Antibody mutations at a fly phosphatase interface

The target is low molecular weight phosphotyrosine protein phosphatase from Diptera: MKILFVCIGNSCRSPMAESVMKSLAAKHNHSDWHIDSAALADWNVGRSPEGRALEVLAENGLTSDHVGRQICSDDFCRFDYIFGMDESNLADLLQLAADAGQCRAKVELLGNYRGNERDKIIIDPYFERGIHGFRRCFDQIVICCENFVKSNG

The starting antibody Fv (heavy and light residues are prefixed H: and L:, target residues are unprefixed, and each chain is numbered sequentially): VH: EVQLVQSGAEVKKPGESLKISCKGSGYNITDFSLGWVRQMPGKGLEWMGDIDPYFGDTTYSEKFKVQVTISADKSISTAYLQWSSLKASDTAMYYCARFNFNSPGSSVDSGSYWGQGTLVTVSS VL: DIVMTQTPLSLSVTPGQPASISCRSSQSLLKDRGVSLLHWYLQKPGQSPQLLIYKASNRYSGVPDRFSGSGSGTDFTLKISRVEAEDVGVYYCSQSVDDSLTFGQGTKVEIK

This is the structural model for those sequences.
Amino acid sequence: MKILFVCIGNSCRSPMAESVMKSLAAKHNHSDWHIDSAALADWNVGRSPEGRALEVLAENGLTSDHVGRQICSDDFCRFDYIFGMDESNLADLLQLAADAGQCRAKVELLGNYRGNERDKIIIDPYFERGIHGFRRCFDQIVICCENFVKSNG
Amino acid sequence: EVQLVQSGAEVKKPGESLKISCKGSGYNITDFSLGWVRQMPGKGLEWMGDIDPYFGDTTYSEKFKVQVTISADKSISTAYLQWSSLKASDTAMYYCARFNFNSPGSSVDSGSYWGQGTLVTVSS
Amino acid sequence: DIVMTQTPLSLSVTPGQPASISCRSSQSLLKDRGVSLLHWYLQKPGQSPQLLIYKASNRYSGVPDRFSGSGSGTDFTLKISRVEAEDVGVYYCSQSVDDSLTFGQGTKVEIK
């Protein structure tokens, strides 16, 4: 299983999702899964995740050594799943997939695995004050990733 | 459409308790923090604190953190501002407000929404 | 807390003339993505505050194009190209960088 998490900046939501899924994959004996994250924008290429994302991961016994990168056309052929966090992410991913000309990956919202039909958006916490938005996103990501592992058993 | 509807005006005496409400509609209140803003008669705007209804986490202005309690009941989309013992100096207009200034490319509209205000008058 | 200082505190304007309000912050409001988290509100007489400009220069939906915001970091300006009677009220700047949201003192705009 090859999984790519994507948000606009690859500094907040997608690195958290990468770390959560890596932990879940290890717990469920899926050590052969390849899990990565990437950005739509180039803002954080070469940088570590945002400090509040790292703080929330640490609160939950997780870490990230991810280095920000931009999604490329080859990703649509290398991954089985490419997950966007919000509708803007999904729209951009679908356009990039069409422009790439070949897309093996299933491109969808991570929130499709939330377990309720109304609440599929994982809102960007970057401009929220304090850490509360990051904790909310982390909880939403854990729920979605757990449900994904159950469905792909 | 997003709306914030506050409870009605209050006339109270010093030492009495009070709990005023702000009901959100047109959105999922667990997606956004909700703040309270005080405006004393003839004065400017003062932020009092916020609540994130998802976990019930609060952030208070240092000035207000021992004076008021902010809470929410997400099952009825409602936030609250509460005093255990009102003072005459609590006489003011109180607004609830939702602030959202997400990154470019977010699917959620940037903006702020304000309730109509609740006038609280505290006099002997 | 980040202190927000507005100048002038009061402004009397002939209808149709421009107006300009300055807001200065005690700390930079600039985030890593080149965005300043500085916002402008208008409180018309007897009404709740309403958003005019967010992130220094973005006009909120339904706000007339005679309103514009500029600046970055610590120094910001709100301009009204032609003041109309409906623009009367108190203008506030606000920052959303720190955990404690703060407002400027307000600038009262009147028609003379």

All structures and outcomes here come from computational prediction rather than laboratory measurement.

Q: What do H:D57H and H:G105Y do to the starting design?

A: Predicted binding is greatly reduced. H:Asp57 in CDR-H2 originally hydrogen-bonds to His132, and the backbone of H:Gly105 in CDR-H3 bonds to Ser88. The mutant cannot be placed reliably on the target, so its contacts offer no explanation.

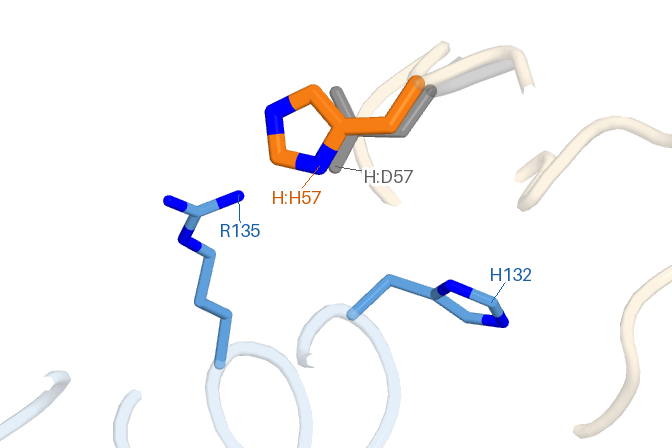
H:D57H beside His132 and Arg135, with the old side chain gray, the new one orange and target residues blue. These views use one predicted model apiece and draw its polar contacts as dashes; only those that persist from model to model count as bonds in the text.

Q: What about H:D57E alone?

A: It is predicted to improve binding. Glutamate still rests against His132 and adds a salt bridge to Arg135, probably because its extra methylene extends the charge's reach. That appears to outweigh the lost hydrogen bonds from H:Asp57 and H:Thr59 to His132. This becomes the best design so far.

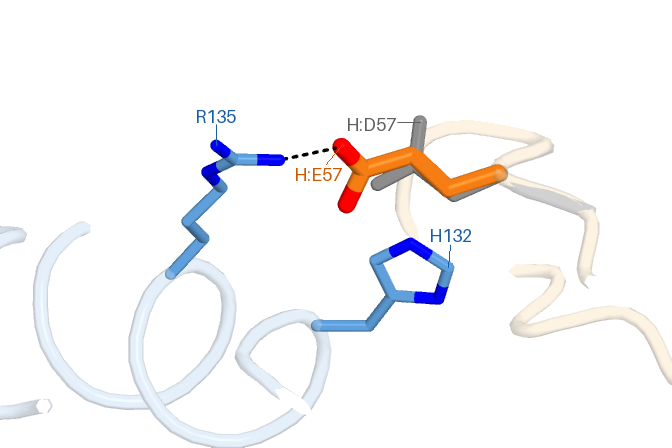
H:D57E with His132 and Arg135.

Q: With H:Glu57 in place, how do H:F55D and H:N102Y fare?

A: The pair underperforms badly in silico. H:Phe55 lies against Arg135 and Asp139, whereas aspartate only grazes His132. In CDR-H3, tyrosine turns a faint contact with Ile123 into packing, but H:Asp31 loses its own contact there. Trading a ring for an acid near Asp139 may be the larger cost.

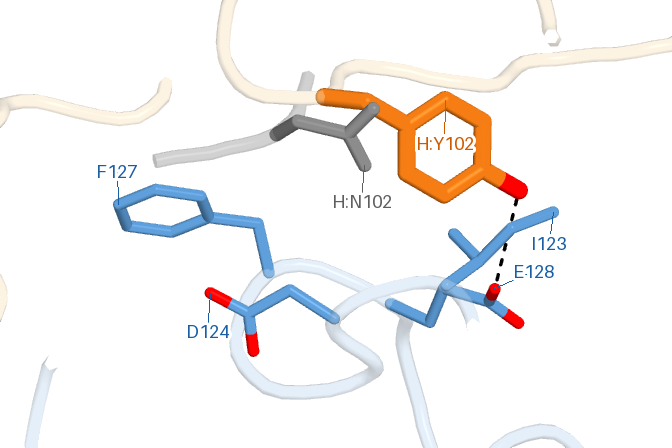
H:N102Y among Ile123, Asp124, Phe127 and Glu128.

Q: What happens with H:E57I and H:V108I?

A: They are predicted to impair binding severely. H:Ile57 cannot form the Arg135 salt bridge and hardly reaches His132. In CDR-H3, H:Val108 sits against Ile123, but the larger isoleucine finds no stable partner. Either loss could matter, and new contacts elsewhere do not appear to compensate.

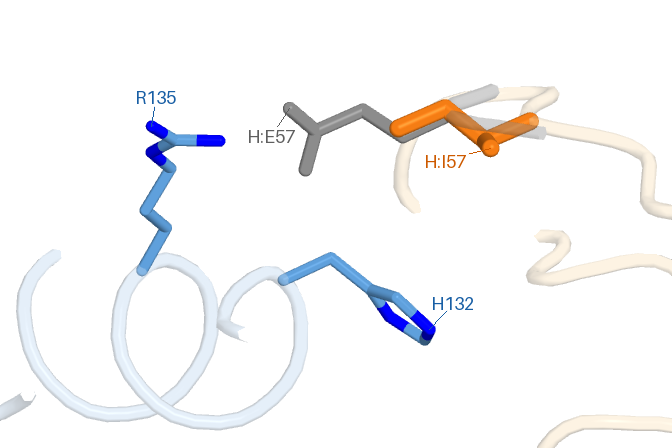
H:E57I next to His132 and Arg135.

Q: How does H:Y54R, in CDR-H2, compare with the best design so far?

A: Predicted binding falls sharply. H:Tyr54 lies across Arg136, Asp139 and Gln140 and hydrogen-bonds to Asp139. The arginine design yields no trustworthy arrangement of the complex. Plausibly, this helical surface suits a flat ring better than a flexible cation placed beside Arg136.

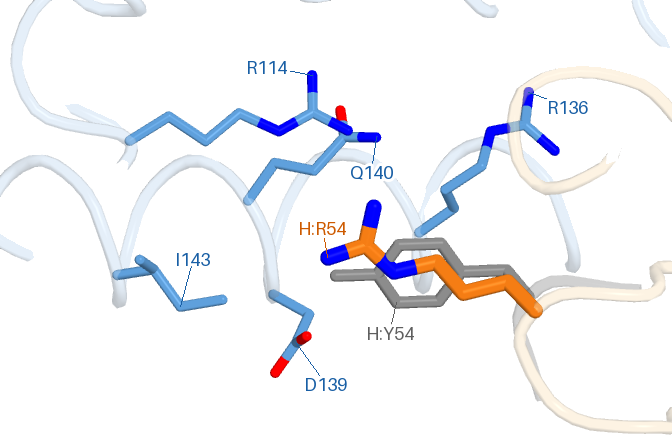
H:Y54R overlaid on the earlier design's pose, near Arg136, Asp139 and Gln140.

Q: And H:F55Y, one position along?

A: This too greatly reduces predicted binding. The ring keeps Arg135 but no longer packs against Asp139, while H:Tyr54 loses Gln140 and H:Asp31 loses Ile123. Only a hydroxyl has been added, which suggests a close fit where a small addition disturbs other contacts.

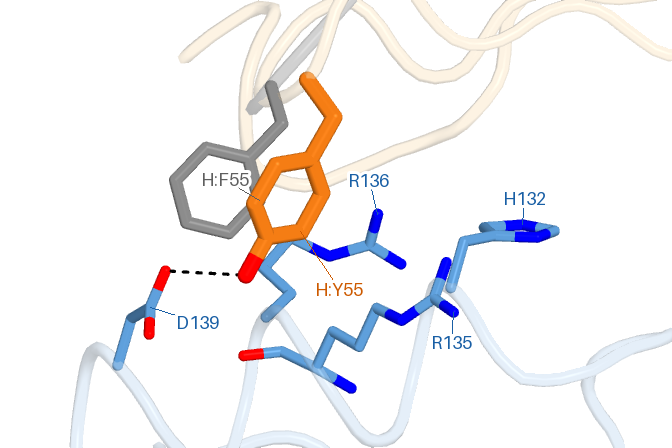
H:F55Y with His132, Arg135, Arg136 and Asp139.

Q: What if H:Y54E accompanies H:F55Y?

A: The design falls far behind in silico. H:Tyr55 stays on Arg135 and now hydrogen-bonds to Asp139. However, H:Glu54 gives up the old ring's packing and hydrogen bond and puts a negative charge near Asp139, where repulsion is likely.

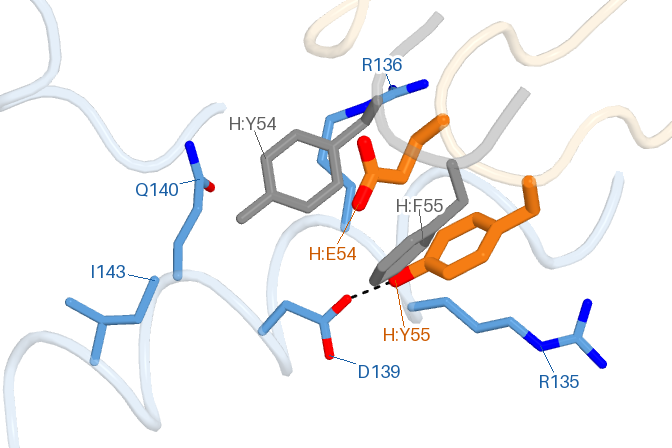
H:Y54E and H:F55Y facing Arg135, Arg136, Asp139 and Gln140.

Q: What comes of pairing H:Y54R with L:R33W?

A: Predicted binding is much poorer. L:Arg33 in CDR-L1 normally leans on Trp43 and Tyr126, and the mutant complex is too uncertain to show what replaces those contacts. Since H:Y54R is already damaging alone, this says little about the tryptophan.

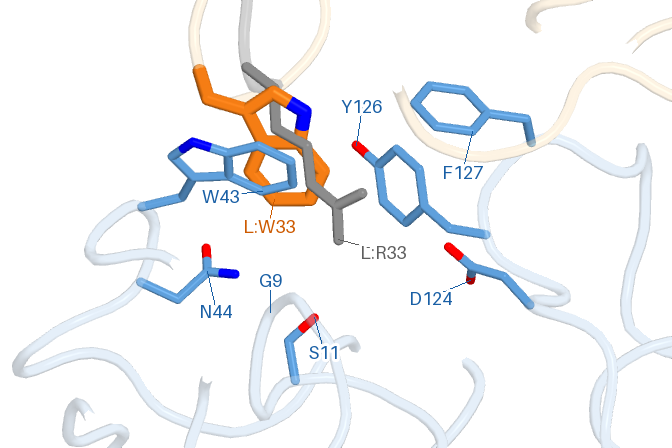
L:R33W near Trp43, Asp124, Tyr126 and Phe127.

Q: How does H:F55Y behave alongside L:K55F?

A: The combination is predicted to impair binding heavily. In CDR-L2, phenylalanine packs against Phe127, which lysine only brushes, and H:Tyr55 hydrogen-bonds to Asp139 and the Arg135 backbone. Yet H:Tyr54 again loses Gln140, and H:Ser103 loses its bond to Asp124. New contacts need not repay those they displace.

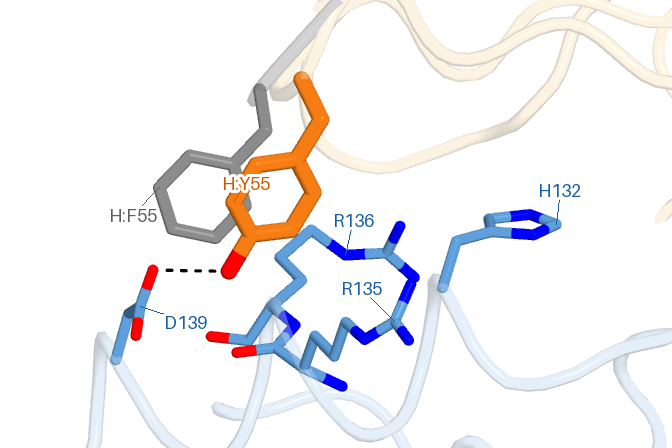
H:F55Y beside His132, Arg135, Arg136 and Asp139.

Q: What is the effect of H:G105K?

A: Predicted binding is essentially unchanged. Lysine preserves the backbone hydrogen bond to Ser88 and adds a salt bridge to Asp92, while the bond from H:Ser103 to Asp124 disappears. Gain and loss may cancel. The best design so far still carries only H:D57E.

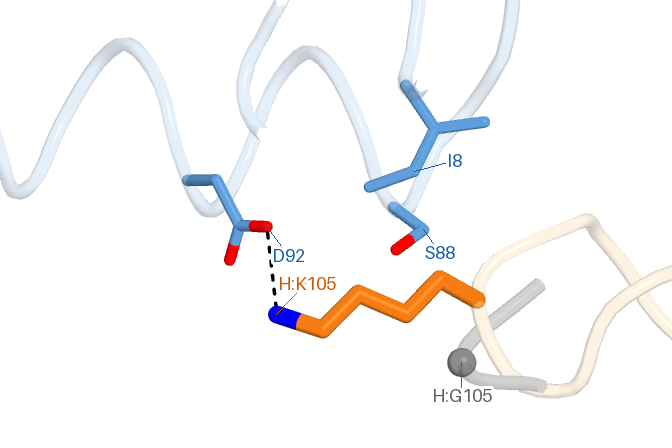
H:G105K with Ile8, Ser88 and Asp92.

Q: Where do H:S107G and L:K31I lead?

A: This design outperforms the best so far in silico, and both mutations are carried forward. In CDR-L1, L:Lys31 contacts Tyr126 but sits near the likewise positive Arg52. Isoleucine removes that charge and packs against both Tyr126 and Phe127.

In CDR-H3, glycine gives up serine's hydrogen bond and packing with Glu87, perhaps letting the loop resettle. H:Asn102 now bonds to the Asp124 backbone, H:Ser106 meets Asp86, and H:Gly105 bonds to Ser88 backbone to backbone. Hydrogen bonds from H:Ser103 to Asp124 and from L:Asp32 to Tyr126 are lost. Neither mutation is tested alone, so the credit cannot be divided.

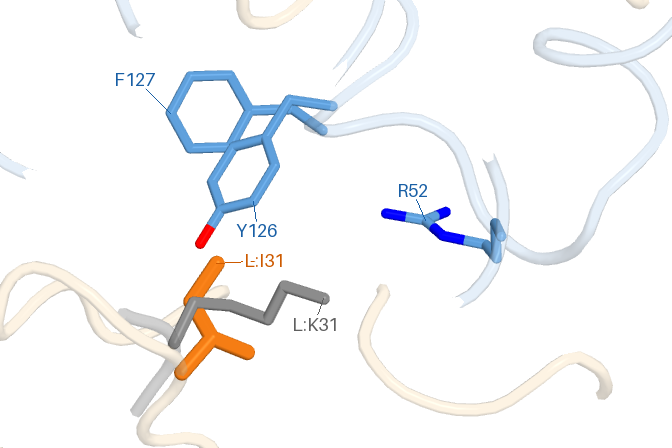
L:K31I among Arg52, Tyr126 and Phe127.

Q: On that background, what do H:T30W and H:T59Q do?

A: They reduce predicted binding by a wide margin. H:Thr30 in CDR-H1 and H:Thr59 in CDR-H2 only skim Arg136 and His132, respectively. Tryptophan now lies against Arg118 and glutamine against His132. These apparent gains do not explain the result.

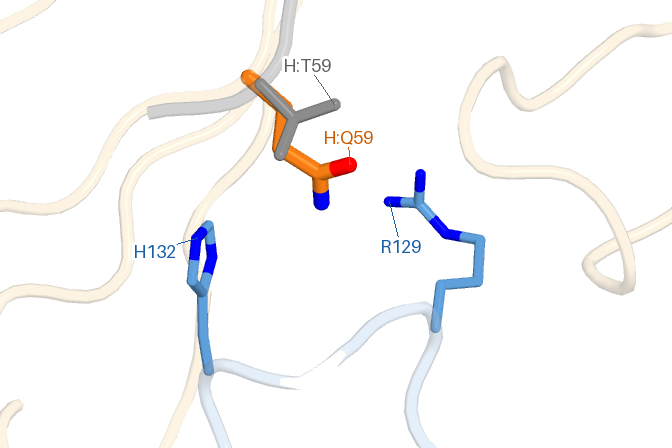
H:T59Q near Arg129 and His132.

Q: How about H:T58N with L:D99W?

A: The design strongly underperforms in silico. H:Asn58 loses threonine's slight contact with His132, while L:Trp99 in CDR-L3 retains the backbone bond to Arg129. Elsewhere, new hydrogen bonds form, but H:Tyr54 loses Gln140 and H:Ser106 loses its backbone bond to Glu87. Replacing an acid with bulk near Arg129 may contribute, though the cause is unclear.

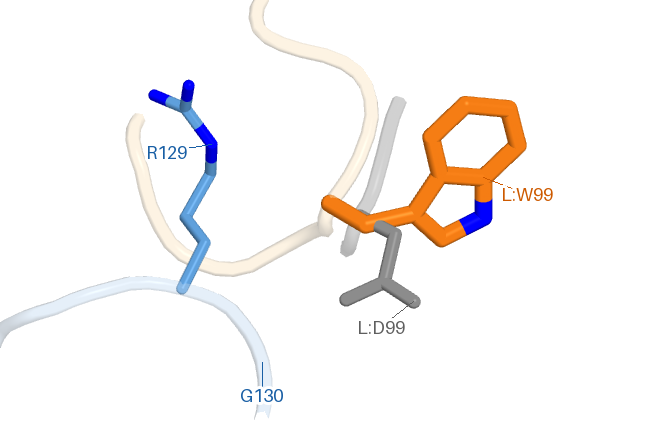
L:D99W beside Arg129 and Gly130.

Q: What follows from L:D32G and L:R33P?

A: Predicted binding drops steeply. Beforehand, L:Asp32 lightly touches Tyr126 and L:Arg33 rests on Trp43 and Tyr126. Afterward, no dependable binding geometry emerges. Flexible glycine next to constrained proline could reshape CDR-L1, and the long arginine side chain is gone as well.

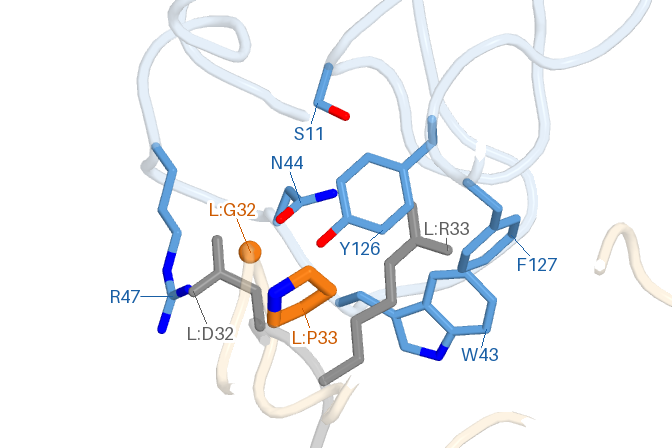
L:D32G and L:R33P with Trp43, Tyr126 and Phe127.

The best design overall carries H:D57E, H:S107G and L:K31I. It has a confidently modelled interface and far outperforms the start in silico: VH: EVQLVQSGAEVKKPGESLKISCKGSGYNITDFSLGWVRQMPGKGLEWMGDIDPYFGETTYSEKFKVQVTISADKSISTAYLQWSSLKASDTAMYYCARFNFNSPGSGVDSGSYWGQGTLVTVSS VL: DIVMTQTPLSLSVTPGQPASISCRSSQSLLIDRGVSLLHWYLQKPGQSPQLLIYKASNRYSGVPDRFSGSGSGTDFTLKISRVEAEDVGVYYCSQSVDDSLTFGQGTKVEIK

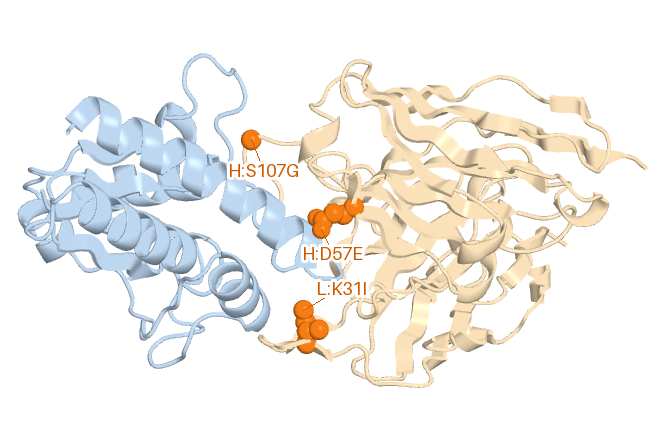
The final complex, with the target pale blue, the binder pale orange and side chains that differ from the start as orange spheres.

Along the target helix from His132 to Gln140, the predictions favor acids and aromatic rings from CDR-H2. H:Glu57 reaches Arg135, H:Asp52 pairs with Arg136, and H:Tyr54 and H:Phe55 cover the surface around Asp139. Single mutations give the clearest evidence, favoring glutamate over aspartate at H:57, tyrosine over arginine at H:54, and phenylalanine over tyrosine at H:55.

On the target's loops, the favored design puts hydrophobic L:Ile31 and L:Leu37 against Phe127, the long L:Arg33 against Trp43 and Tyr126, and nonpolar H:Phe32 and H:Val108 against Ile123. H:Asp50 supplies a counter-charge for Arg129, while CDR-H3, with glycine at H:107, meets Glu87 and Ser88 through its backbone. These preferences rest on modelled contacts and paired mutations, so they are less certain.

The predictions argue against replacing the CDR-H2 rings with charged residues and, more tentatively, against placing like charges near Asp139 or Arg52. Extra contacts at the margins are no guarantee of better predicted binding, so judge each one together with what it disturbs.